The starting design is a nanobody (VHH) modelled against a putative beta-lactamase-inhibitor-like, PepSY-like domain-containing protein from Alistipes.

Target sequence: MGLVSLGVMAGCDDDSKSVKVPAAVQAAFGEMFPAASHVEWEDKGGYMVADFRSAGTVMQAWFDAAGKWYMTEEDISYAELPRAVRTAYEAGDYAAWHVDDVDKLLRNGQETVYVLEVERAEQEFDLYYSEDGVLLREVPDRDGNDDHGDMLPQELSKAISDFIARKYPGARIVDAEREKGNTEVDIIFAGKALEVCFGTGDAWLWTKTGVRLSEVPDVVRRTLQSSQYGTWGIDDVDLYESPDRVWYAIEVEDPQSEREATVRILEDGTLL

Starting nanobody: EVQLVESGGGLVQAGGSLRLSCVASGITLSPFSMAWYRQPPGNERDWVATILVSLIAYADSVKGRFTVSRDNAKNTLYLQMNSLEPEDTATYYCWDAYKDIWGQGTLVTVSS

Predicted structure:
């Protein structure tokens, strides 16, 4: 008797977006979420996506047409976050911000990631944490609460995975995404989040990591101070390493106009 | 063309110390990502340590005994090895991961 006709009910239910759910997907879904209710299906970029409730939790699950599961998003409470994530958030720069939503992303063959949607005044950000509390990304929230598709598991080429294993031995690969022919890989190496970027032919382009202003060389700070941005507030500092150079990308904001800029300065103090 | 030349290896008794040097030349400003590897006799190369601009990471087997440092003015990477054990016997290499350039290696032999 089971969950009779979830696909049939979805096909007869005007809440569905005219998505025909393959039998393999319905079977996989029913096996994974036998207590699911209020199930609505949609097609997102060739993925079969179910929005549903299970035991009071709002959930979204992603499958391909063959019924392979990729990711489940769970709306959880702040109290349900791992202690390491809560500790990291409360010690971080957004601790005074309002937490709008907390999502747990369970991914096939990948580490669990937690997303905190935070806001203060007119600004909203999504903060991505590993289960052990490493902040991976800070992304402006563009009203895409139902679209964590960029966190879907991606397969890496052997060339890329081999390069990371050689250059960052023991690193954990947390996420990978492709954008305009580039592959951007988020890793945790020795407790620190790094973003490693690969271009055409899987050639290493750069590695990015966040640093504190106190870690920036004096000559770089002096170049910033004597630039047109010398009186602007510093929002973020990233260190970039590439095959030929090292530079700092310093995000600044005019306290008066709230205009933002990114100032790029080579390690030797040369303004780019 | 970047060249990497290691020196400072030799025979040392267990509990002793050595300091290895790796001199970079060829005037490409290499990425600050450099590493030490070692190859025990008859075995594969094992990772020892990596130095990034903002981070130094060590293999568990050498933590607390080995220290990596860098002198940018001399284009030199150092490996200070203390409390050496016979298991540390290996040829030690420095490595630039992007250029995939290895030094010639320097042999360290630790006698019991």
């Amino acid at each position: 008797m089971g969950l009779v006709s979830l696909g049939v009910m979805a096909g007869c239910d005007d809440d569905s977006k005219s998505v025909k759910v393959p039998a393999a997907v319905q079977a996989a879904f029913g096996e994974m979420f036998p207590a699911a209710s209020h199930v609505e299906w949609e097609d997102k970029g060739g993925y079969m996506v179910a929005d549903f409730r299970s035991a009071g939790t709002v959930m979204q699950a992603w499958f391909d047409a063959a019924g392979k599961w990729y990711m489940t998003e769970e709306d959880i409470s702040y109290a349900e976050l791992p202690r390491a994530v809560r500790t990291a958030y409360e010690a971080g720069d957004y601790a005074a911000w309002h937490v709008d939503d907390v999502d747990k992303l369970l991914r096939n063959g990948q580490e669990t990631v937690y997303v905190l949607e935070v806001e203060r005044a007119e600004q909203e950000f999504d903060l991505y944490y590993s289960e052990d509390g490493v902040l991976l990304r800070e992304v402006p929230d563009r009203d895409g609460n139902d679209d964590h598709g960029d966190m879907l598991p991606q397969e890496l080429s052997k060339a890329i995975s081999d390069f990371i294993a050689r250059k960052y031995p023991g690193a954990r690969i947390v996420d990978a995404e492709r954008e305009k022919g580039n592959t951007e890989v988020d890793i945790i190496f020795a407790g620190k989040a790094l973003e490693v970027c690969f271009g055409t032919g899987d050639a290493w382009l750069w590695t990015k990591t966040g640093v504190r202003l106190s870690e920036v060389p004096d000559v770089v700070r002096r170049t910033l101070q004597s630039s047109q941005y010398g009186t602007w507030g510093i929002d973020d500092v990233d260190l970039y390493e590439s095959p030929d150079r090292v530079w700092y990308a310093i995000e600044v904001e005019d306290p008066q106009s709230e205009r933002e800029a990114t100032v790029r300065i080579l390690e030797d103090g040369t303004l780019l | 063309e970047v060249q990497l030349v290691e020196s400072g290896g030799g025979l040392v008794q267990a509990g002793g110390s050595l300091r290895l040097s790796c001199v970079a030349s060829g005037i490409t400003l290499s990425p600050f990502s450099m590493a030490w590897y070692r190859q025990p006799p008859g075995n594969e190369r094992d990772w020892v340590a990596t130095i990034l601009v903002s981070l130094i990471a060590y293999a568990d087997s050498v933590k607390g005994r080995f220290t990596v440092s860098r002198d940018n003015a001399k284009n030199t990477l150092y490996l200070q090895m203390n409390s050496l054990e016979p298991e540390d016997t290996a040829t030690y290499y420095c490595w630039d991961a992007y250029k995939d350039i290895w030094g010639q290696g320097t042999l360290v032999t630790v006698s019991s």

Residues are numbered sequentially along each chain, without an antibody numbering scheme. All structures and outcomes here are computed, and none has been confirmed by experiment.

The nanobody's CDR2 covers a largely hydrophobic surface: T50, L52, L55 and A57 gather around target F189, while V53 meets target L239 and V246. In CDR1, F32 rests on target V246 and S33 hydrogen-bonds to target K167. CDR3 places Y98 against target W204 and P243, and both W95 and D100 against target R166. Framework residues Y37 and W47 reach the target's R166 backbone and P169, respectively. Each mutant is compared with the baseline, the best design so far, and all edits are in the binder.

## S54D+D100V

S54 in CDR2 only grazes target K192, T209, V211 and L239, while D100 forms a salt bridge with target R166. What happens if the first gains a negative charge and the second loses one?

Predicted binding is far weaker, and the baseline stays. The mutant has no reliable pose to inspect. Aspartate may be costly beside hydrophobic residues, or the salt bridge may be missed, but the paired edits cannot be separated.

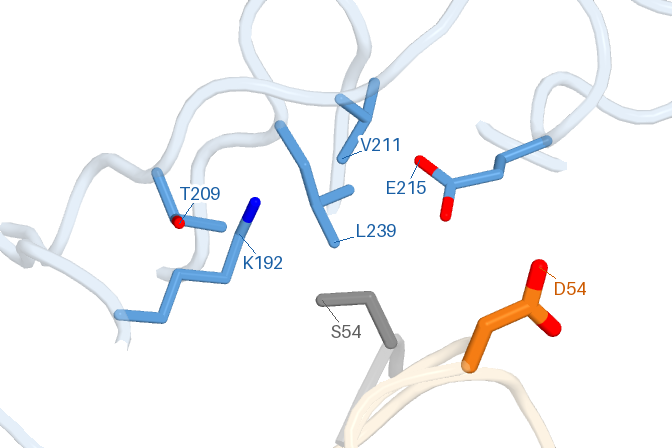
S54D near target K192, T209, V211 and L239, with the old side chain in gray, the new one in orange and target residues in blue. Each close-up shows one of several predicted models, with close polar atoms joined by dashes; the text goes by what most predictions agree on, which may be fewer bonds.

## L29G+L55M

L29 in CDR1 makes no lasting contact with the target, and L55 lies against target F189 and A190. How does the design fare with glycine and methionine in their places?

The mutant ranks higher, and both edits enter the baseline. G29 also stays off the target, while M55 keeps leucine's partners and adds K192. Binder V53 gains contact with target E241, although the D100 salt bridge disappears. Methionine's reach or glycine's backbone freedom could be responsible.

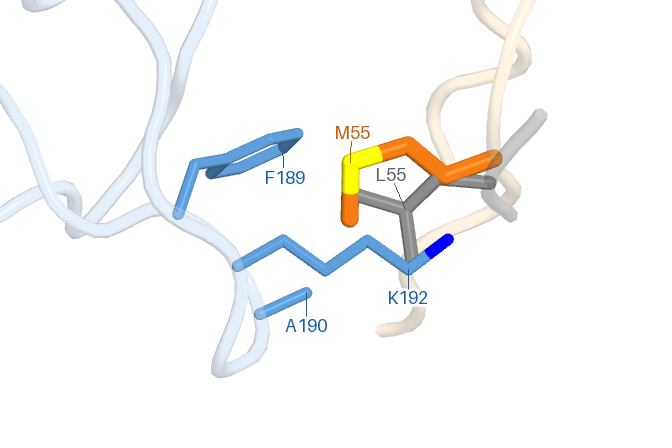
L55M beside target F189, A190 and K192.

## S33Y+V53S

S33 now hydrogen-bonds to target K167 and E241, and V53 sits against target L239, E241 and V246. What comes of a large aromatic at 33 and a small polar residue at 53?

The calculation strongly disfavors the pair, which is dropped. No dependable pose emerges. Tyrosine may crowd the space that serine occupied, and serine at 53 offers less to a hydrophobic patch, though both explanations are conjecture.

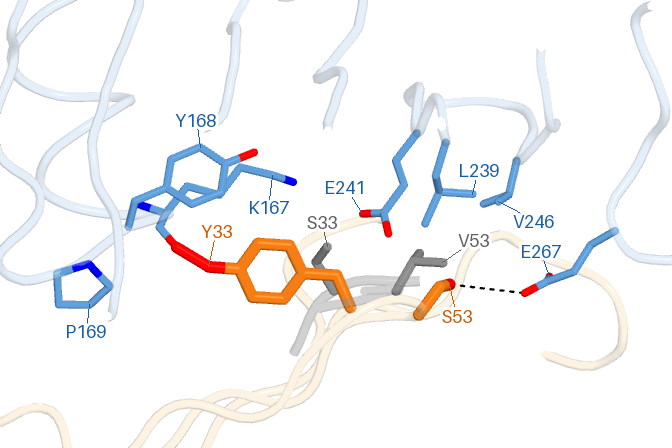
S33Y and V53S among target K167, Y168, L239, E241 and V246.

## V53F+Y98R

V53 still touches target L239, E241 and V246, and Y98 lies on target W204 and P243. What if position 53 becomes aromatic while 98 trades its ring for a positive charge?

This mutant outperforms the baseline in silico and replaces it. F53 keeps L239 and reaches V211 and E215. R98 retains tyrosine's partners, adds S242 and forms a salt bridge with E241. Elsewhere, binder F32 gains target L239, M55 gains target L194, and the D100 salt bridge returns. The interface appears to settle differently, so neither edit can take sole credit.

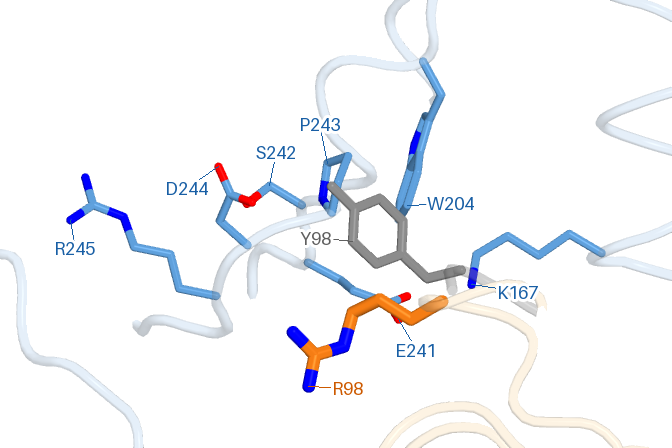
Y98R near target W204, E241, S242 and P243, with the old binder laid onto the new pose.

## R98K

R98 touches target W204, S242 and P243 and pairs with target E241. Is lysine, with the same charge, equivalent?

The ranking is essentially unchanged, and R98 stays. Yet K98 holds no steady contact, and binder F32 loses target L239, E241 and V246, while F53 picks up the latter two. That shift may compensate, or arginine's contacts may matter less than they appear to.

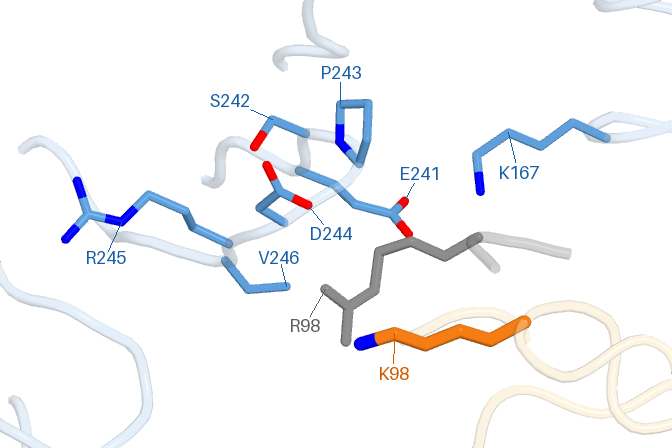
R98K beside target E241, S242 and P243.

## S33H

In the current baseline, S33 hydrogen-bonds to target K167. What does histidine do in that spot?

Predicted binding is stronger, and H33 is carried forward. It hydrogen-bonds to the K167 backbone and to E241, and its ring nestles against K167, Y168 and E241. Binder A97 gains a backbone hydrogen bond to K167, while R98 exchanges its salt bridge for a hydrogen bond to the target's S242 backbone.

With only one edit, the credit is clear. Histidine probably suits the site because its compact ring fills space while both donating and accepting hydrogen bonds.

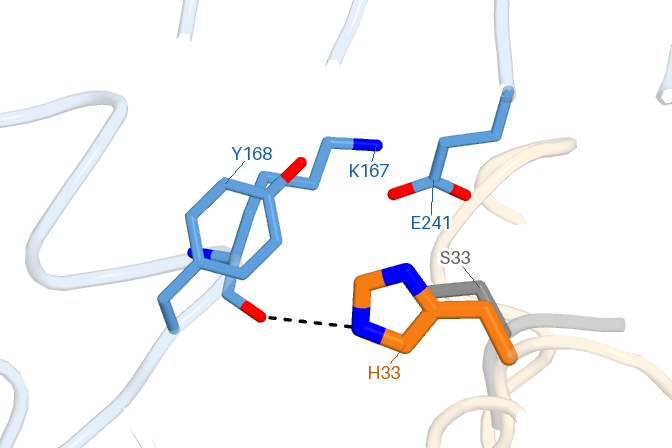
S33H among target K167, Y168 and E241.

## F32L+F53G

F32 covers target L239, E241 and V246, and F53 covers target V211, E215 and L239. What follows when both rings are removed?

The calculation has no real preference, so the baseline keeps both phenylalanines. L32 still meets L239 and V246, G53 makes no steady contact, and binder M55 gains target T209. Leucine seems able to do the hydrophobic work at 32, and the ring at 53 appears dispensable in this combination.

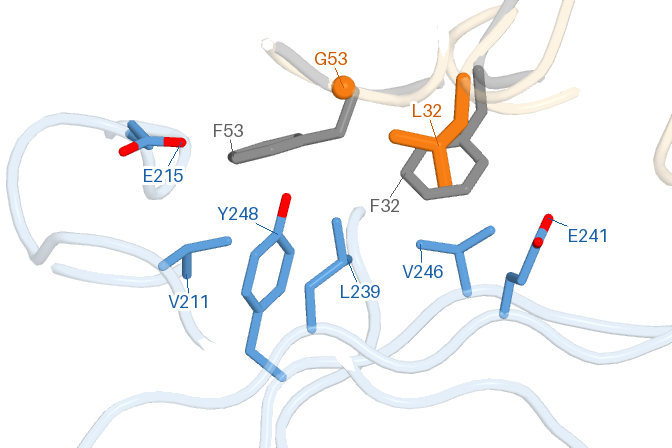
F32L and F53G near target V211, E215, L239, E241 and V246.

## M55L

M55 spans target F189, A190, K192 and L194. What does a return to leucine do?

Predicted binding holds about level, and M55 remains. L55 touches only F189 and K192, so methionine's wider reach seems to add little here. This hints that L29G contributed to the earlier gain, although the surrounding interface has since changed.

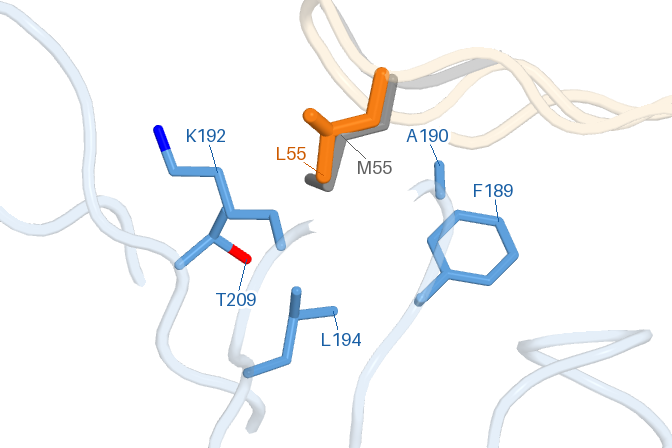
M55L beside target F189, A190, K192 and L194.

## H33R+L52F

H33 links target K167, Y168 and E241, while L52 rests on target Y168 and F189. How do larger side chains at both positions fare?

The mutant ranks far lower and is discarded. R33 keeps the backbone hydrogen bond and forms a salt bridge with E241, but brings its positive charge close to that of K167. Both edited positions lose Y168, and binder M55 loses target F189. Repulsion and crowding plausibly outweigh the new charge pairs, including one between R98 and target E267, though each edit's share is unknown.

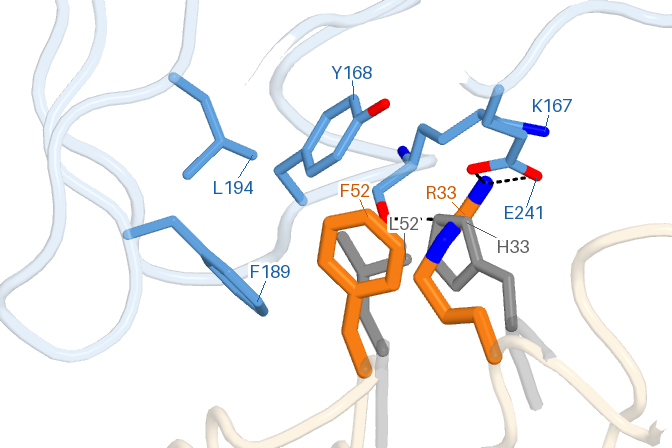
H33R and L52F among target K167, Y168, F189 and E241.

## A97F

A97 in CDR3 hydrogen-bonds to target K167 through its backbone. What happens when its methyl group grows into an aromatic side chain?

The design underperforms in silico, so alanine stays. F97 does find partners in target F163, K167, W204 and E241. However, the backbone hydrogen bond goes, as does the packing of H33 on K167, W95 on R166 and R98 on W204. The ring seems to win its contacts by displacing its neighbors.

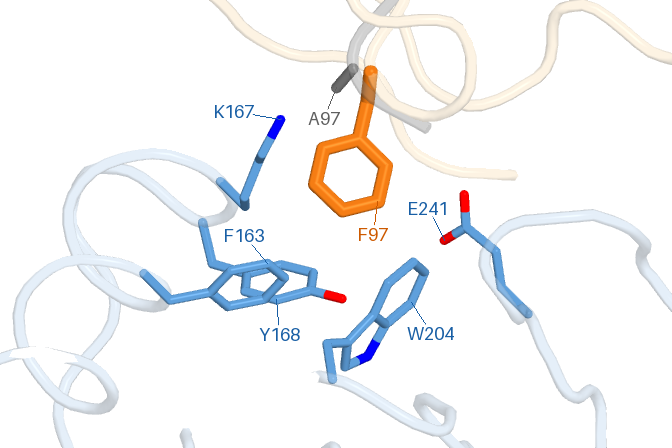
A97F among target F163, K167, W204 and E241.

## S54R+R98K

S54 brushes target K192 and E215. R98 now lies against target W204, S242 and V246 and hydrogen-bonds to the backbone of S242 and P243. What do arginine at 54 and lysine at 98 make of these sites?

The mutant ranks about even with the baseline, and neither edit is kept. R54 leans on E215, while K98 forms a salt bridge with E241 and retains the S242 hydrogen bond. Meanwhile, H33 loses its Y168 contact and its bond to E241, and A97 loses its bond to K167. Gains and losses may cancel.

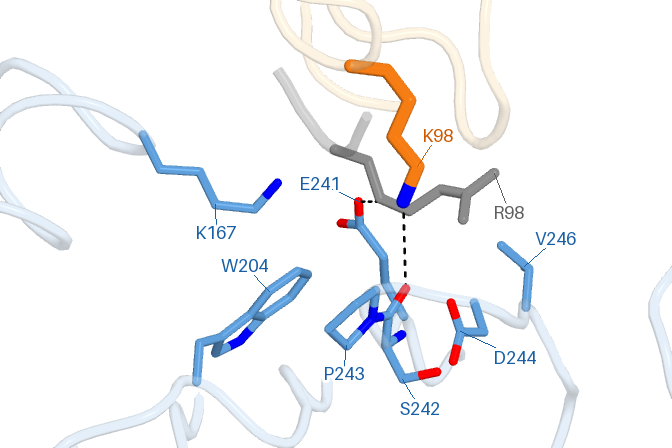
R98K near target W204, E241, S242 and P243.

## R98I+D100N

R98 hydrogen-bonds to the target loop at S242 and P243, and D100 pairs with target R166. What is the effect of making both positions uncharged?

Predicted binding is weaker, and the baseline stands. I98 only skims K167, E241, P243 and V246, N100 has no lasting partner, and binder W95 loses R166. Isoleucine's side chain cannot hydrogen-bond and asparagine cannot form a salt bridge, so either could explain the decline.

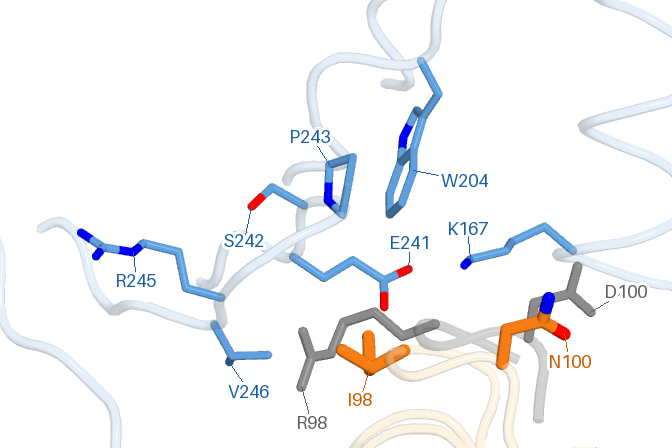
R98I and D100N, with target K167, W204, E241, S242 and P243.

## T50I+S54V

T50 sits against target F189, and S54 lightly touches target K192 and E215. How does the interface respond when both hydroxyl-bearing residues become hydrophobic?

The calculation disfavors this mutant, and it is set aside. I50 adds P169, V54 merely grazes E215, and binder Y37 gains a hydrogen bond to the R166 backbone. Farther off, R98 loses its hydrogen bonds to S242 and P243. A small shift in pose may be the cause, as the local contacts do not explain the drop.

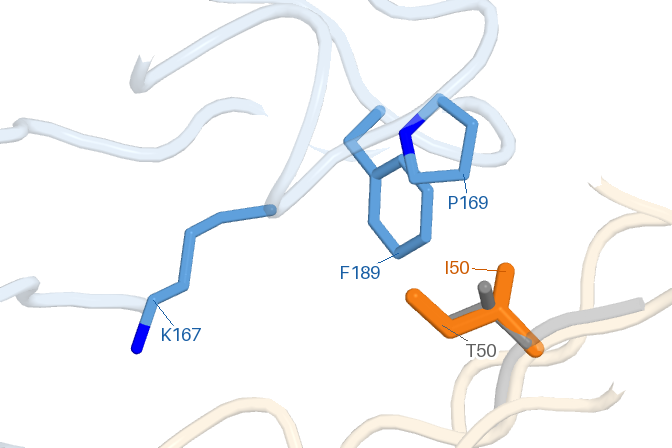
T50I near target K167, P169 and F189.

## G29S

G29 lies at the edge of the interface, just brushing target E267. Does serine make a difference?

Predicted binding is much the same, and glycine is retained. S29 makes no steady contact, which suggests some tolerance here. R98 loses its W204 contact and S242 hydrogen bond at no evident cost.

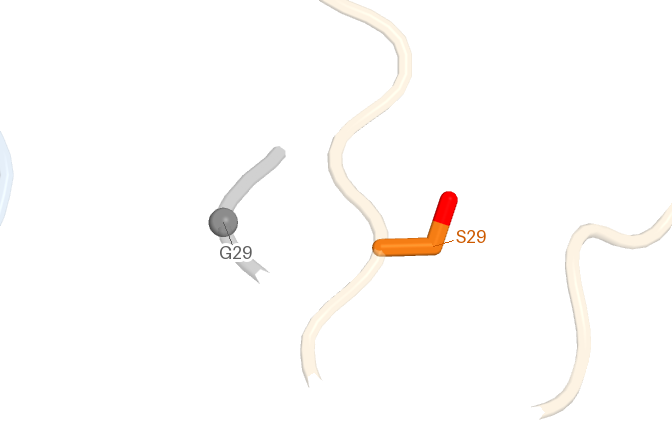
G29S, with the old binder laid onto the new pose and no target residue close enough to draw.

## What the target asks of a binder

The best design carries L29G+S33H+V53F+L55M+Y98R. It ranks far above the start, and its interface is predicted with confidence.

Final nanobody: EVQLVESGGGLVQAGGSLRLSCVASGITGSPFHMAWYRQPPGNERDWVATILFSMIAYADSVKGRFTVSRDNAKNTLYLQMNSLEPEDTATYYCWDARKDIWGQGTLVTVSS

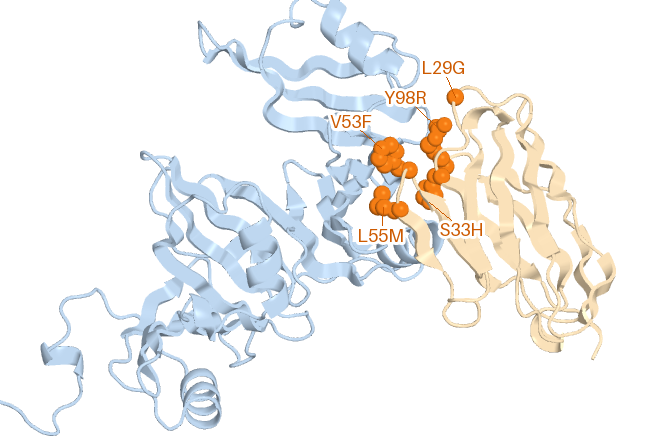
The final complex, with the target in pale blue, the binder in pale orange and side chains that differ from the start as orange spheres.

The predictions most clearly favor histidine at binder position 33, where a compact polar ring joins target K167, Y168 and E241. Around it, the favored design covers target F189 with T50, L52, M55 and A57, and target L239 and V246 with F32. Leucine appears acceptable at 55 and 32, and position 53 may not need a ring. In CDR3, the calculations favor a small residue at 97, arginine or lysine at 98 near target E241 to P243, and, less certainly, D100 with W95 against target R166.

The predictions argue against a bulky ring at 97. Evidence from paired edits also cautions against tyrosine or arginine at 33, phenylalanine at 52, aspartate at 54, making 50 and 54 hydrophobic together, and removing the charges at 98 and 100. On this surface, an added contact seems most useful when it leaves the interactions around target K167 and Y168 intact.